Designing a minibinder against a CARDB domain-containing protein

The edge of a β-strand poses a particular chemical problem: its backbone amides and carbonyls already hydrogen bond with water, so a binder must replace those bonds while accommodating the side chains on either face. The site on this CARDB domain-containing protein from Methanocella arvoryzae is such a strand, flanked by proline-rich loops and a mix of hydrophobic and charged residues. All structures and outcomes here are model predictions, and experiments might show different effects on binding.

Target sequence: MKRIRRKARGVKMLIFCALPASAGASPAARIDGWGTNKDEYRAGDAVSGFIRIRNEGSAPIRNIDIEVRVVKETLVGGIEVHRKTYRASDFIPDFNIPPGETVIFHFPPAGQPPFTVPATSLARGKYHFTGRLTIGGTEIGRVEKSIRIVR

Starting design, 71 residues: MRLVFKLYPPREAEEYPRNAEEAERIVERFVARNPQIAPYYERIDPDGSDRAIYFARRRDGRPVGRAELVR

Computed backbone of the complex, before any changes:
Amino acid sequence: MKRIRRKARGVKMLIFCALPASAGASPAARIDGWGTNKDEYRAGDAVSGFIRIRNEGSAPIRNIDIEVRVVKETLVGGIEVHRKTYRASDFIPDFNIPPGETVIFHFPPAGQPPFTVPATSLARGKYHFTGRLTIGGTEIGRVEKSIRIVR
Amino acid sequence: MRLVFKLYPPREAEEYPRNAEEAERIVERFVARNPQIAPYYERIDPDGSDRAIYFARRRDGRPVGRAELVR
């Protein structure tokens, strides 16, 4: 179980920086990385991930929300199986990202239940993880990662 | 370079890794030896000169300290 570090080899960083809704008033933040601890999972495996964010602007970023959404592919289409929004200030006292700094959030946050693959064969399949970064109600970017639960 | 652990209750320990890769290995060993804790947040200065990794108790999310890498 590897929750505490970015794995260069076992984690594919599928960084899709969706078009930011940036006009001149948007915060200048960039998602530099997004990943999971594995690409393929088996029953009982812990699932963890990370998002790396750089403040490219000249002002501190004091509030962010990260929405994690998981959709399972099925024969009848995509079925949402998880959705949760994490506000950084809920987990990090006096949260801010000073100009030019990079931060890395780890998921699940400490104090939250671990994500463990259920032992049922119904869990097998392909899953799409989407991370949405929002600052002040404005979507800054999106990242996507696909994984599989095998056997 | 200088890697400083600042933990609760207050304890400090210093390591002197040769490079960032060695520093990462030291932090990884620390986390491996203490399965009750997890990293939850990291900060990296704009020029990469300083880095901090924050730890919390896995069960309840209480802060347990941080490791700081200073070049």

At the outset, the binder's third strand runs antiparallel to the target's, pairing binder Tyr40, Glu42 and Ile44 with target His106, Ile104 and Thr102. Binder Tyr41 lies against target Ile92, Phe95, Val103 and Phe105, and binder Arg43 forms a salt bridge with target Glu101. This design is the first lead, and each trial mutates whichever design leads at the time.

Trial 1. Gly61Val underperforms the starting design in silico. The binder's loop glycine only grazes target Ala110 and Gly111, whereas valine packs against both. The added contact brings no benefit, perhaps because a β-branched residue restricts a backbone that needs glycine's freedom.

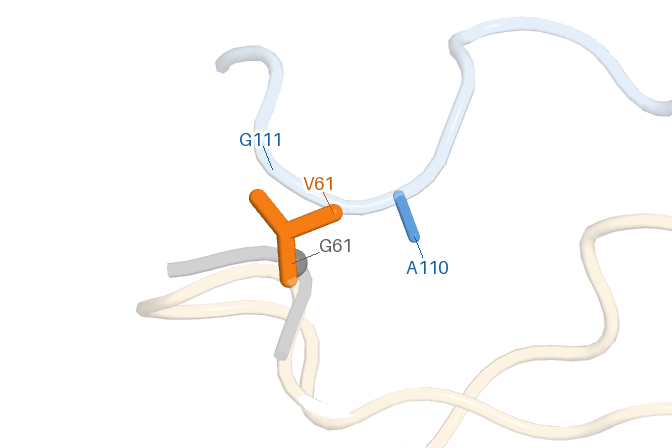
Gly61Val near target Ala110 and Gly111, with the old side chain gray, the new one orange and target residues blue. Throughout, dashed lines are the polar contacts of just the one model drawn; the discussion ignores those that don't recur across predictions.

Trial 2. Ile44Met/Asp45Arg underperforms by a wide margin in silico, and the complex can no longer be modelled reliably. Binder Ile44 had paired with and packed against target Thr102, while Asp45 sat near the like-charged target Glu101. Arginine ought to relieve that repulsion, but methionine gives up the β-branching that favors a strand. Either change could be responsible.

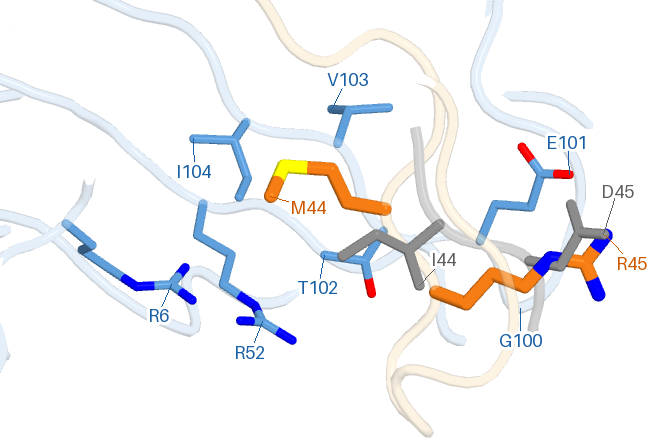
Ile44Met/Asp45Arg laid onto the earlier pose, with target Gly100 through Ile104, Arg6 and Arg52.

Trial 3. Pro39Leu/Glu42Leu/Ile44Leu/Ala56Met also falls far below the current lead in silico, with no dependable binding mode. Binder Pro39 and Ala56 had only brushed target His106 and Ala110, respectively, but Glu42 and Ile44 are central to the strand pairing. Leucine at 42 cannot supply glutamate's side-chain hydrogen bond to His106, one plausible cost among the four mutations.

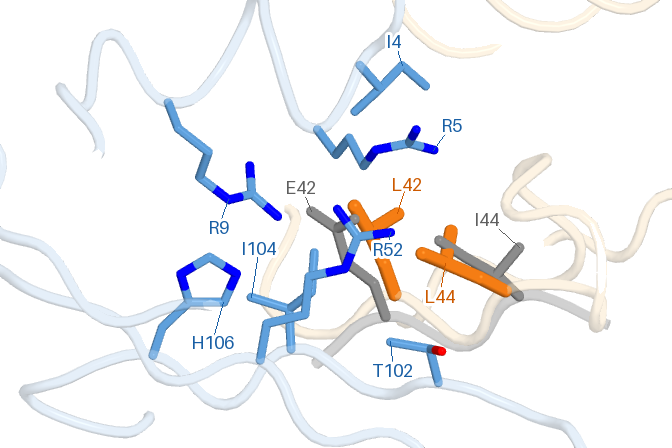
Glu42Leu and Ile44Leu, with target residues including Thr102, Ile104 and His106.

Trial 4. Pro46Ile underperforms sharply in silico, leaving the binder's placement uncertain. Binder Pro46 rests on target Gly100 and Glu101, just beyond the paired strand. Isoleucine is also nonpolar, so the likely loss is proline's compact ring and the backbone constraint it puts on this loop.

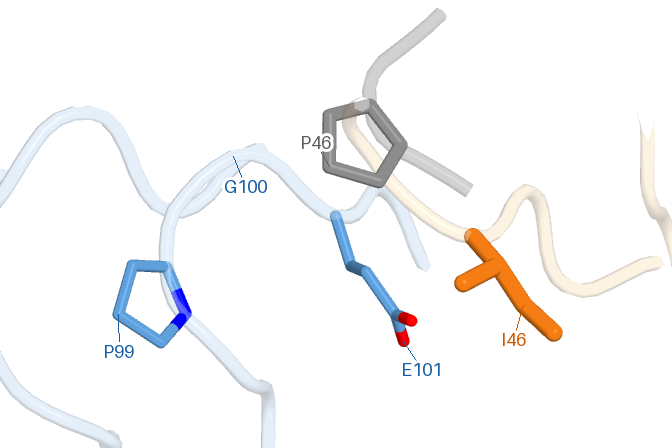
Pro46Ile laid onto the earlier pose, beside target Pro99, Gly100 and Glu101.

Trial 5. Ala20Gly outperforms the starting design in silico and becomes the current lead. The position is in the binder's first helix, and neither residue makes steady contact with the target. Glycine usually weakens a helix, and the contacts offer no explanation for the gain.

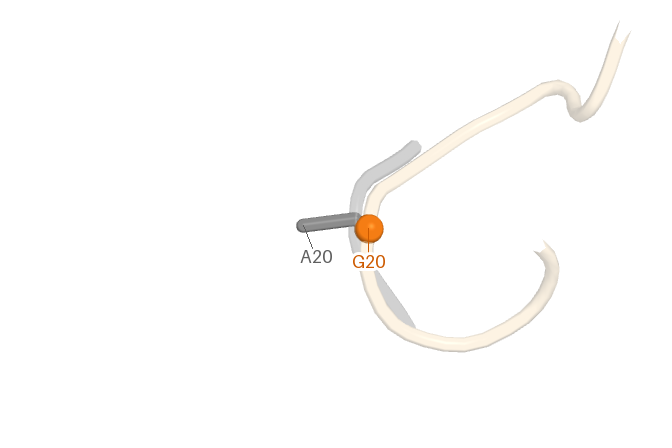
Ala20Gly, with no target residue close enough to be drawn.

Trial 6. With Tyr40Trp/Glu42Lys/Ile44Met/Asp45Glu, the design heavily underperforms the current lead in silico and has no credible docked structure. The mutations alter the binder residues paired with target His106, Ile104 and Thr102 all at once. Tryptophan adds bulk where tyrosine met target Ile92, lysine reverses the charge beside His106, and glutamate preserves the like charge near Glu101. Their separate costs cannot be assigned.

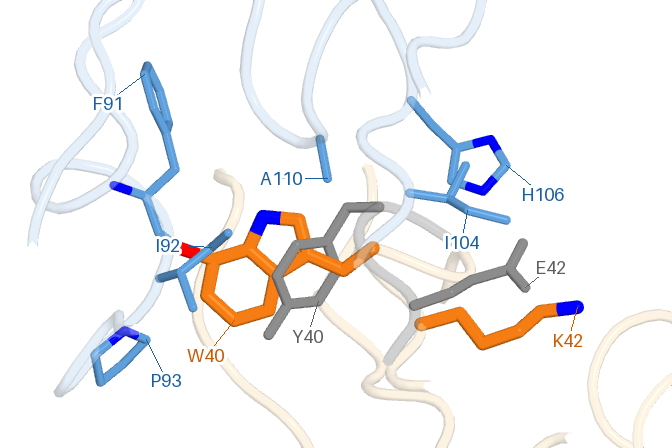
Tyr40Trp and Glu42Lys, with target residues including Ile92, Ile104 and His106.

Trial 7. Tyr41Lys/Ile44Leu/Ala56Gly/Arg59Met underperforms badly in silico, and no reliable complex emerges. Binder Tyr41 had covered the hydrophobic patch of target Ile92, Phe95, Val103 and Phe105, where burying a lysine charge should be expensive. Ala56 and Arg59 had been peripheral, near target Ala110 and Gly111. Lysine is the obvious suspect, although the loss of Ile44 against Thr102 may contribute.

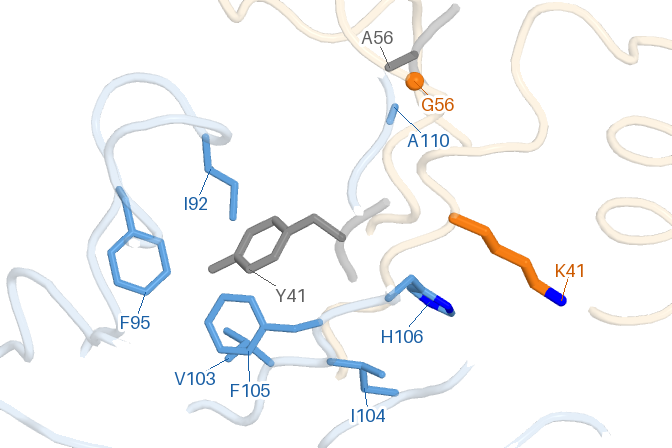
Tyr41Lys and Ala56Gly laid onto the earlier pose, with target residues including Ile92, Phe95, Phe105 and Ala110.

Trial 8. Glu42Ser underperforms the current lead in silico. Serine keeps the backbone pairing and packing with target Ile104 and still hydrogen bonds to His106, but no longer packs against that histidine. Binder Ile44 gains contact with Ile104 and binder Arg51 gains a salt bridge to Glu101, without making up the difference. Glutamate's length or charge therefore seems to matter beyond the hydrogen bond.

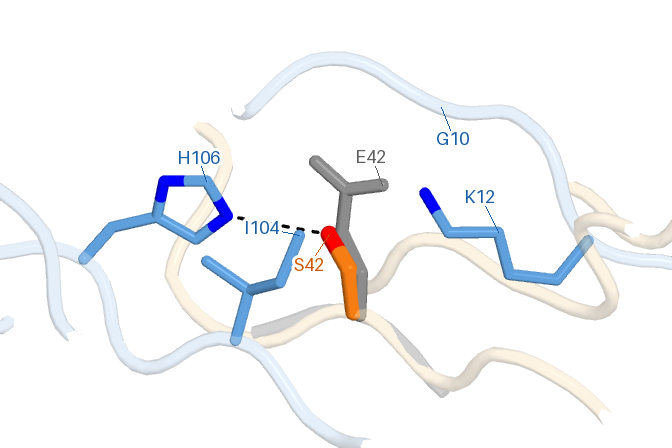
Glu42Ser with the old binder laid onto the new pose, near target Gly10, Lys12, Ile104 and His106.

Trial 9. Tyr41Arg/Arg59Lys underperforms by a long way in silico, with no well-defined position on the target. Arg59Lys is a conservative change at a binder residue that scarcely reaches target Gly111. Tyr41Arg, like the earlier lysine, offers a charge to the patch around target Ile92 and Phe105. Neither trial isolates position 41, but both suggest that this patch needs a nonpolar partner.

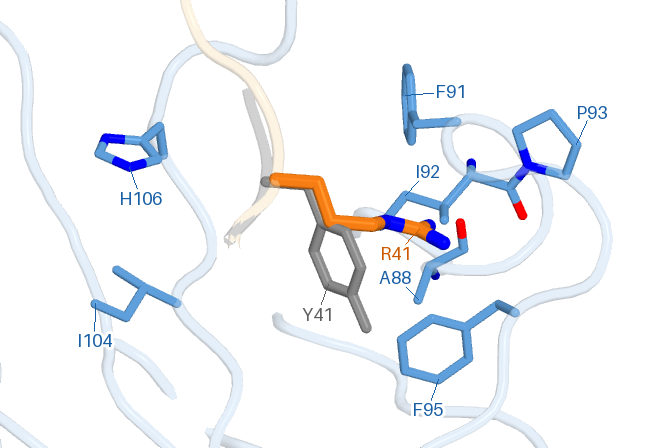
Tyr41Arg laid onto the earlier pose, with target residues including Phe91, Ile92 and Phe95.

Trial 10. Pro39Ile/Asp60Thr outperforms the current lead in silico and replaces it, carrying Gly20 along. Binder Ile39 packs against target His106, which proline had hardly reached, and brings a backbone NH and a strong strand preference. Thr60, like the aspartate, only skims target Gly111. The visible change is at 39, but removing the charge at 60 could also help.

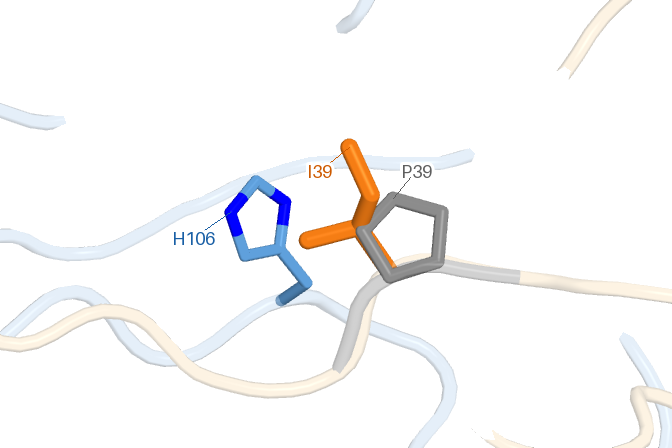
Pro39Ile beside target His106.

Trial 11. Tyr41Phe/Thr60His underperforms the current lead in silico. Binder Phe41 meets the same hydrophobic target residues as tyrosine, and His60 remains marginal at target Gly111. The binder shifts, and its Arg43 gains a hydrogen bond to the backbone of target Asn96. These contacts do not account for the decline, which could come from either mutation.

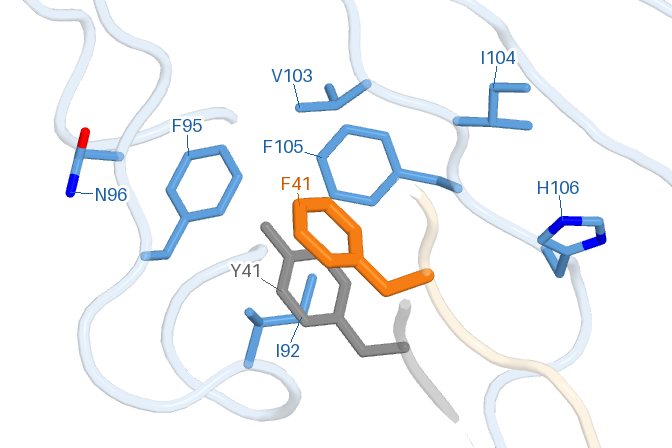
Tyr41Phe, with target residues including Ile92, Phe95, Val103 and Phe105.

Trial 12. Tyr40His/Ile44Phe underperforms markedly in silico. Binder His40 hydrogen bonds to the backbone of target Phe91 and packs on Phe91, Pro109 and Ala110, but gives up tyrosine's packing on Ile92 and its backbone pairing with His106. Phe44 stays paired with Thr102 and extends to Ile104, while binder Glu42 stops packing against His106. Fraying at the His106 end of the pairing probably outweighs the new contacts, though the phenylalanine may share the blame.

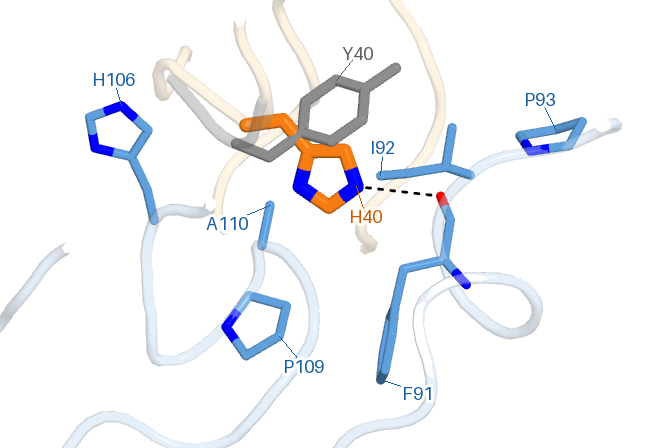
Tyr40His, with target residues including Phe91, Ile92, His106, Pro109 and Ala110.

Trial 13. Ala38Arg/Tyr41Val/Arg59Asp/Pro63Ile outperforms the current lead in silico, and all four mutations are carried forward. Where binder Ala38 made no lasting contact, arginine packs on target Pro108 and hydrogen bonds to the backbones of Pro108, Pro109 and Gln112. That suits a proline-rich loop, which has carbonyls to offer but few donors of its own. Binder Val41 keeps target Ile92 and Phe105 while releasing Phe95 and Val103. Ile63 newly packs on target Ala110, and Asp59 lies loosely by Pro113 and Pro114, where arginine had grazed Gly111.

The binder also shifts: its Tyr40 reaches target Ala110, Arg43 bonds to the Asn96 backbone and Ile44 packs on Ile104. In exchange, binder Ile39 and Glu42 stop packing on His106, and Pro46 leaves Glu101. A better grip on the target loop is a reasonable reading, but no single mutation can take the credit.

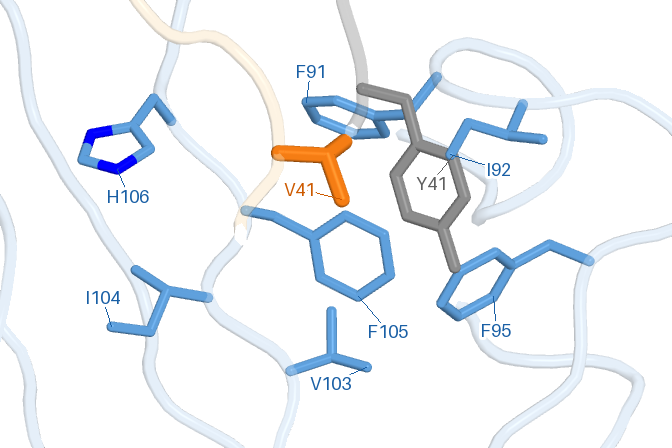
Tyr41Val, with target residues including Ile92, Phe95, Val103 and Phe105.

Trial 14. Glu14Val/Arg51Ala underperforms the current lead severely in silico. Binder position 14 has no steady target contact in either form, but Arg51, on the fourth strand, had packed against target Glu101 and formed a salt bridge with it. Alanine does neither. Hydrogen bonds also vanish from binder Arg38 to target Gln112, Glu42 to His106 and Arg43 to Asn96. Arg51 may help hold the whole arrangement, although Val14 could be acting through the binder's fold.

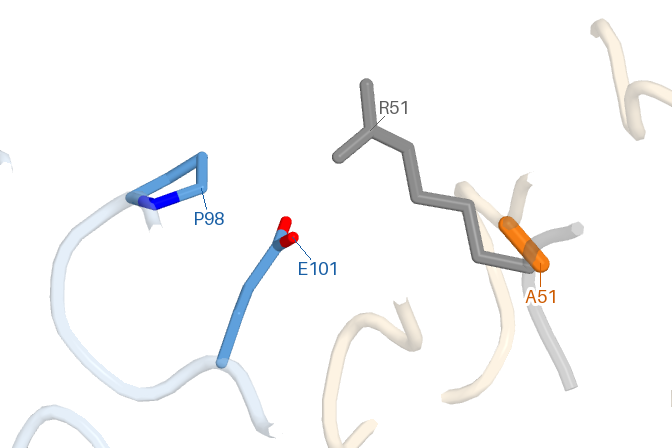
Arg51Ala near target Pro98 and Glu101.

Trial 15. Asn19Ser performs on a par with the current lead in silico and is not retained. Neither residue engages the target consistently, and exchanging one small polar side chain for another in this binder loop appears harmless.

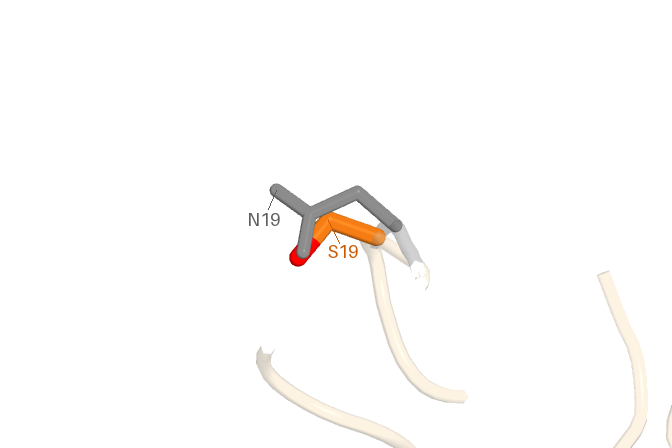
Asn19Ser, with no target residue near enough to appear.

Trial 16. Glu42Leu underperforms steeply in silico, and the model no longer places the binder with confidence. In the current lead, binder Glu42 pairs with and packs on target Ile104, hydrogen bonds to His106, and engages Arg9 through both a salt bridge and a backbone hydrogen bond. Leucine could provide packing but none of the polar side-chain interactions. Together with the milder setback from serine on an earlier lead, this suggests that polarity is needed here and a carboxylate is preferred.

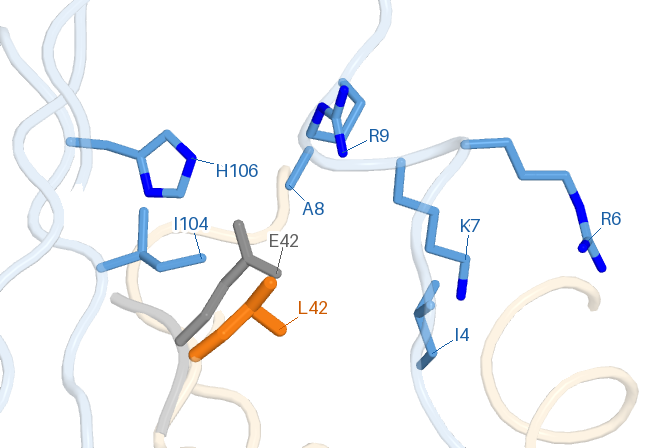
Glu42Leu, with target residues including Arg9, Ile104 and His106.

Trial 17. Val70Thr greatly underperforms the current lead in silico. The position, on the binder's fifth strand, makes no steady target contact with either side chain, yet the interface rearranges. Binder Ile39, Arg43 and Pro46 gain packing on target His106, Val103 and Glu101, respectively. Meanwhile binder Arg38 loses its bond to target Gln112, Ile44 its packing on Ile104, and Arg51 its salt bridge to Glu101. The added hydroxyl may disturb the binder's own sheet, but the contacts do not reveal how.

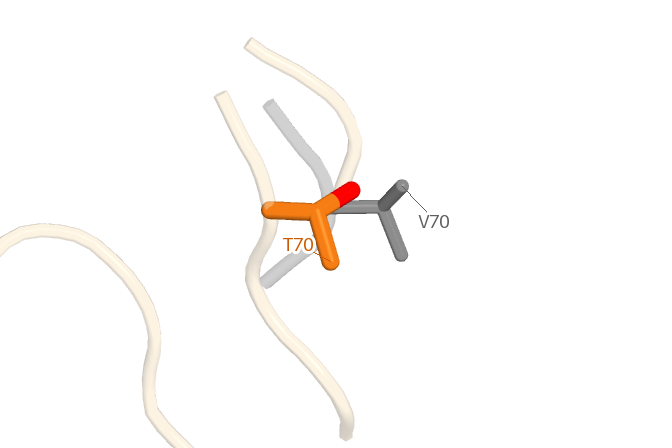
Val70Thr with the old binder laid onto the new pose, and no target residue close enough to be drawn.

The best design overall comes from trial 13 and carries Ala20Gly/Ala38Arg/Pro39Ile/Tyr41Val/Arg59Asp/Asp60Thr/Pro63Ile. It far outperforms the starting design in silico, and its interface is predicted with confidence.

Final design: MRLVFKLYPPREAEEYPRNGEEAERIVERFVARNPQIRIYVERIDPDGSDRAIYFARRDTGRIVGRAELVR

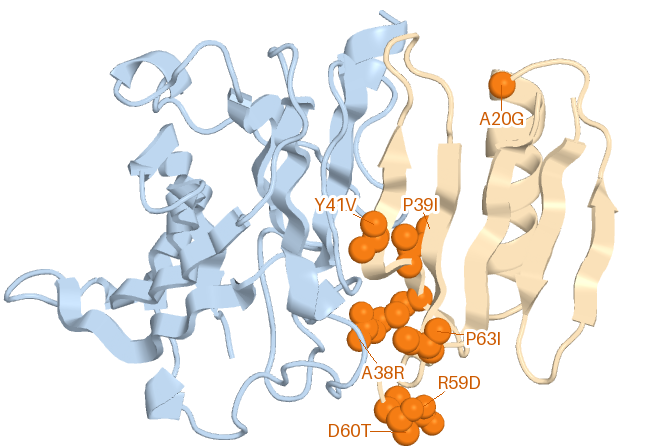
The whole final complex, with the target pale blue, the binder pale orange and side chains that differ from the start as orange spheres.

For this target, the predictions favor an intact strand pairing from binder Tyr40, Glu42 and Ile44 to target His106, Ile104 and Thr102, followed by proline at 46. Position 42 does best as glutamate, serving both target Arg9 and His106. Position 41 appears to need an uncharged, hydrophobic side chain against target Ile92 and Phe105, and valine suffices in the final design, where binder Tyr54 also covers Ile92. Every variant replacing Tyr40 or Ile44 underperforms, though always with other mutations present.

Around that strand, the favored design uses arginine at 38 for the backbone of the target's proline-rich loop, isoleucine at 39 against Arg9, isoleucine at 63 against Ala110, and glycine at 61 for a backbone hydrogen bond with Gly111. Its charges complement the target's: binder Arg43 and Arg51 meet Glu101, while binder Glu21, Glu24 and Asp50 meet the basic stretch of Arg5, Arg6 and Arg9.

The predictions argue against a positive charge at 41, a nonpolar residue at 42, removing Arg51, and trading backbone pairing or loop geometry for extra packing. They also favor keeping Gly20 and Val70, which influence the computed outcome without any steady contact with the target.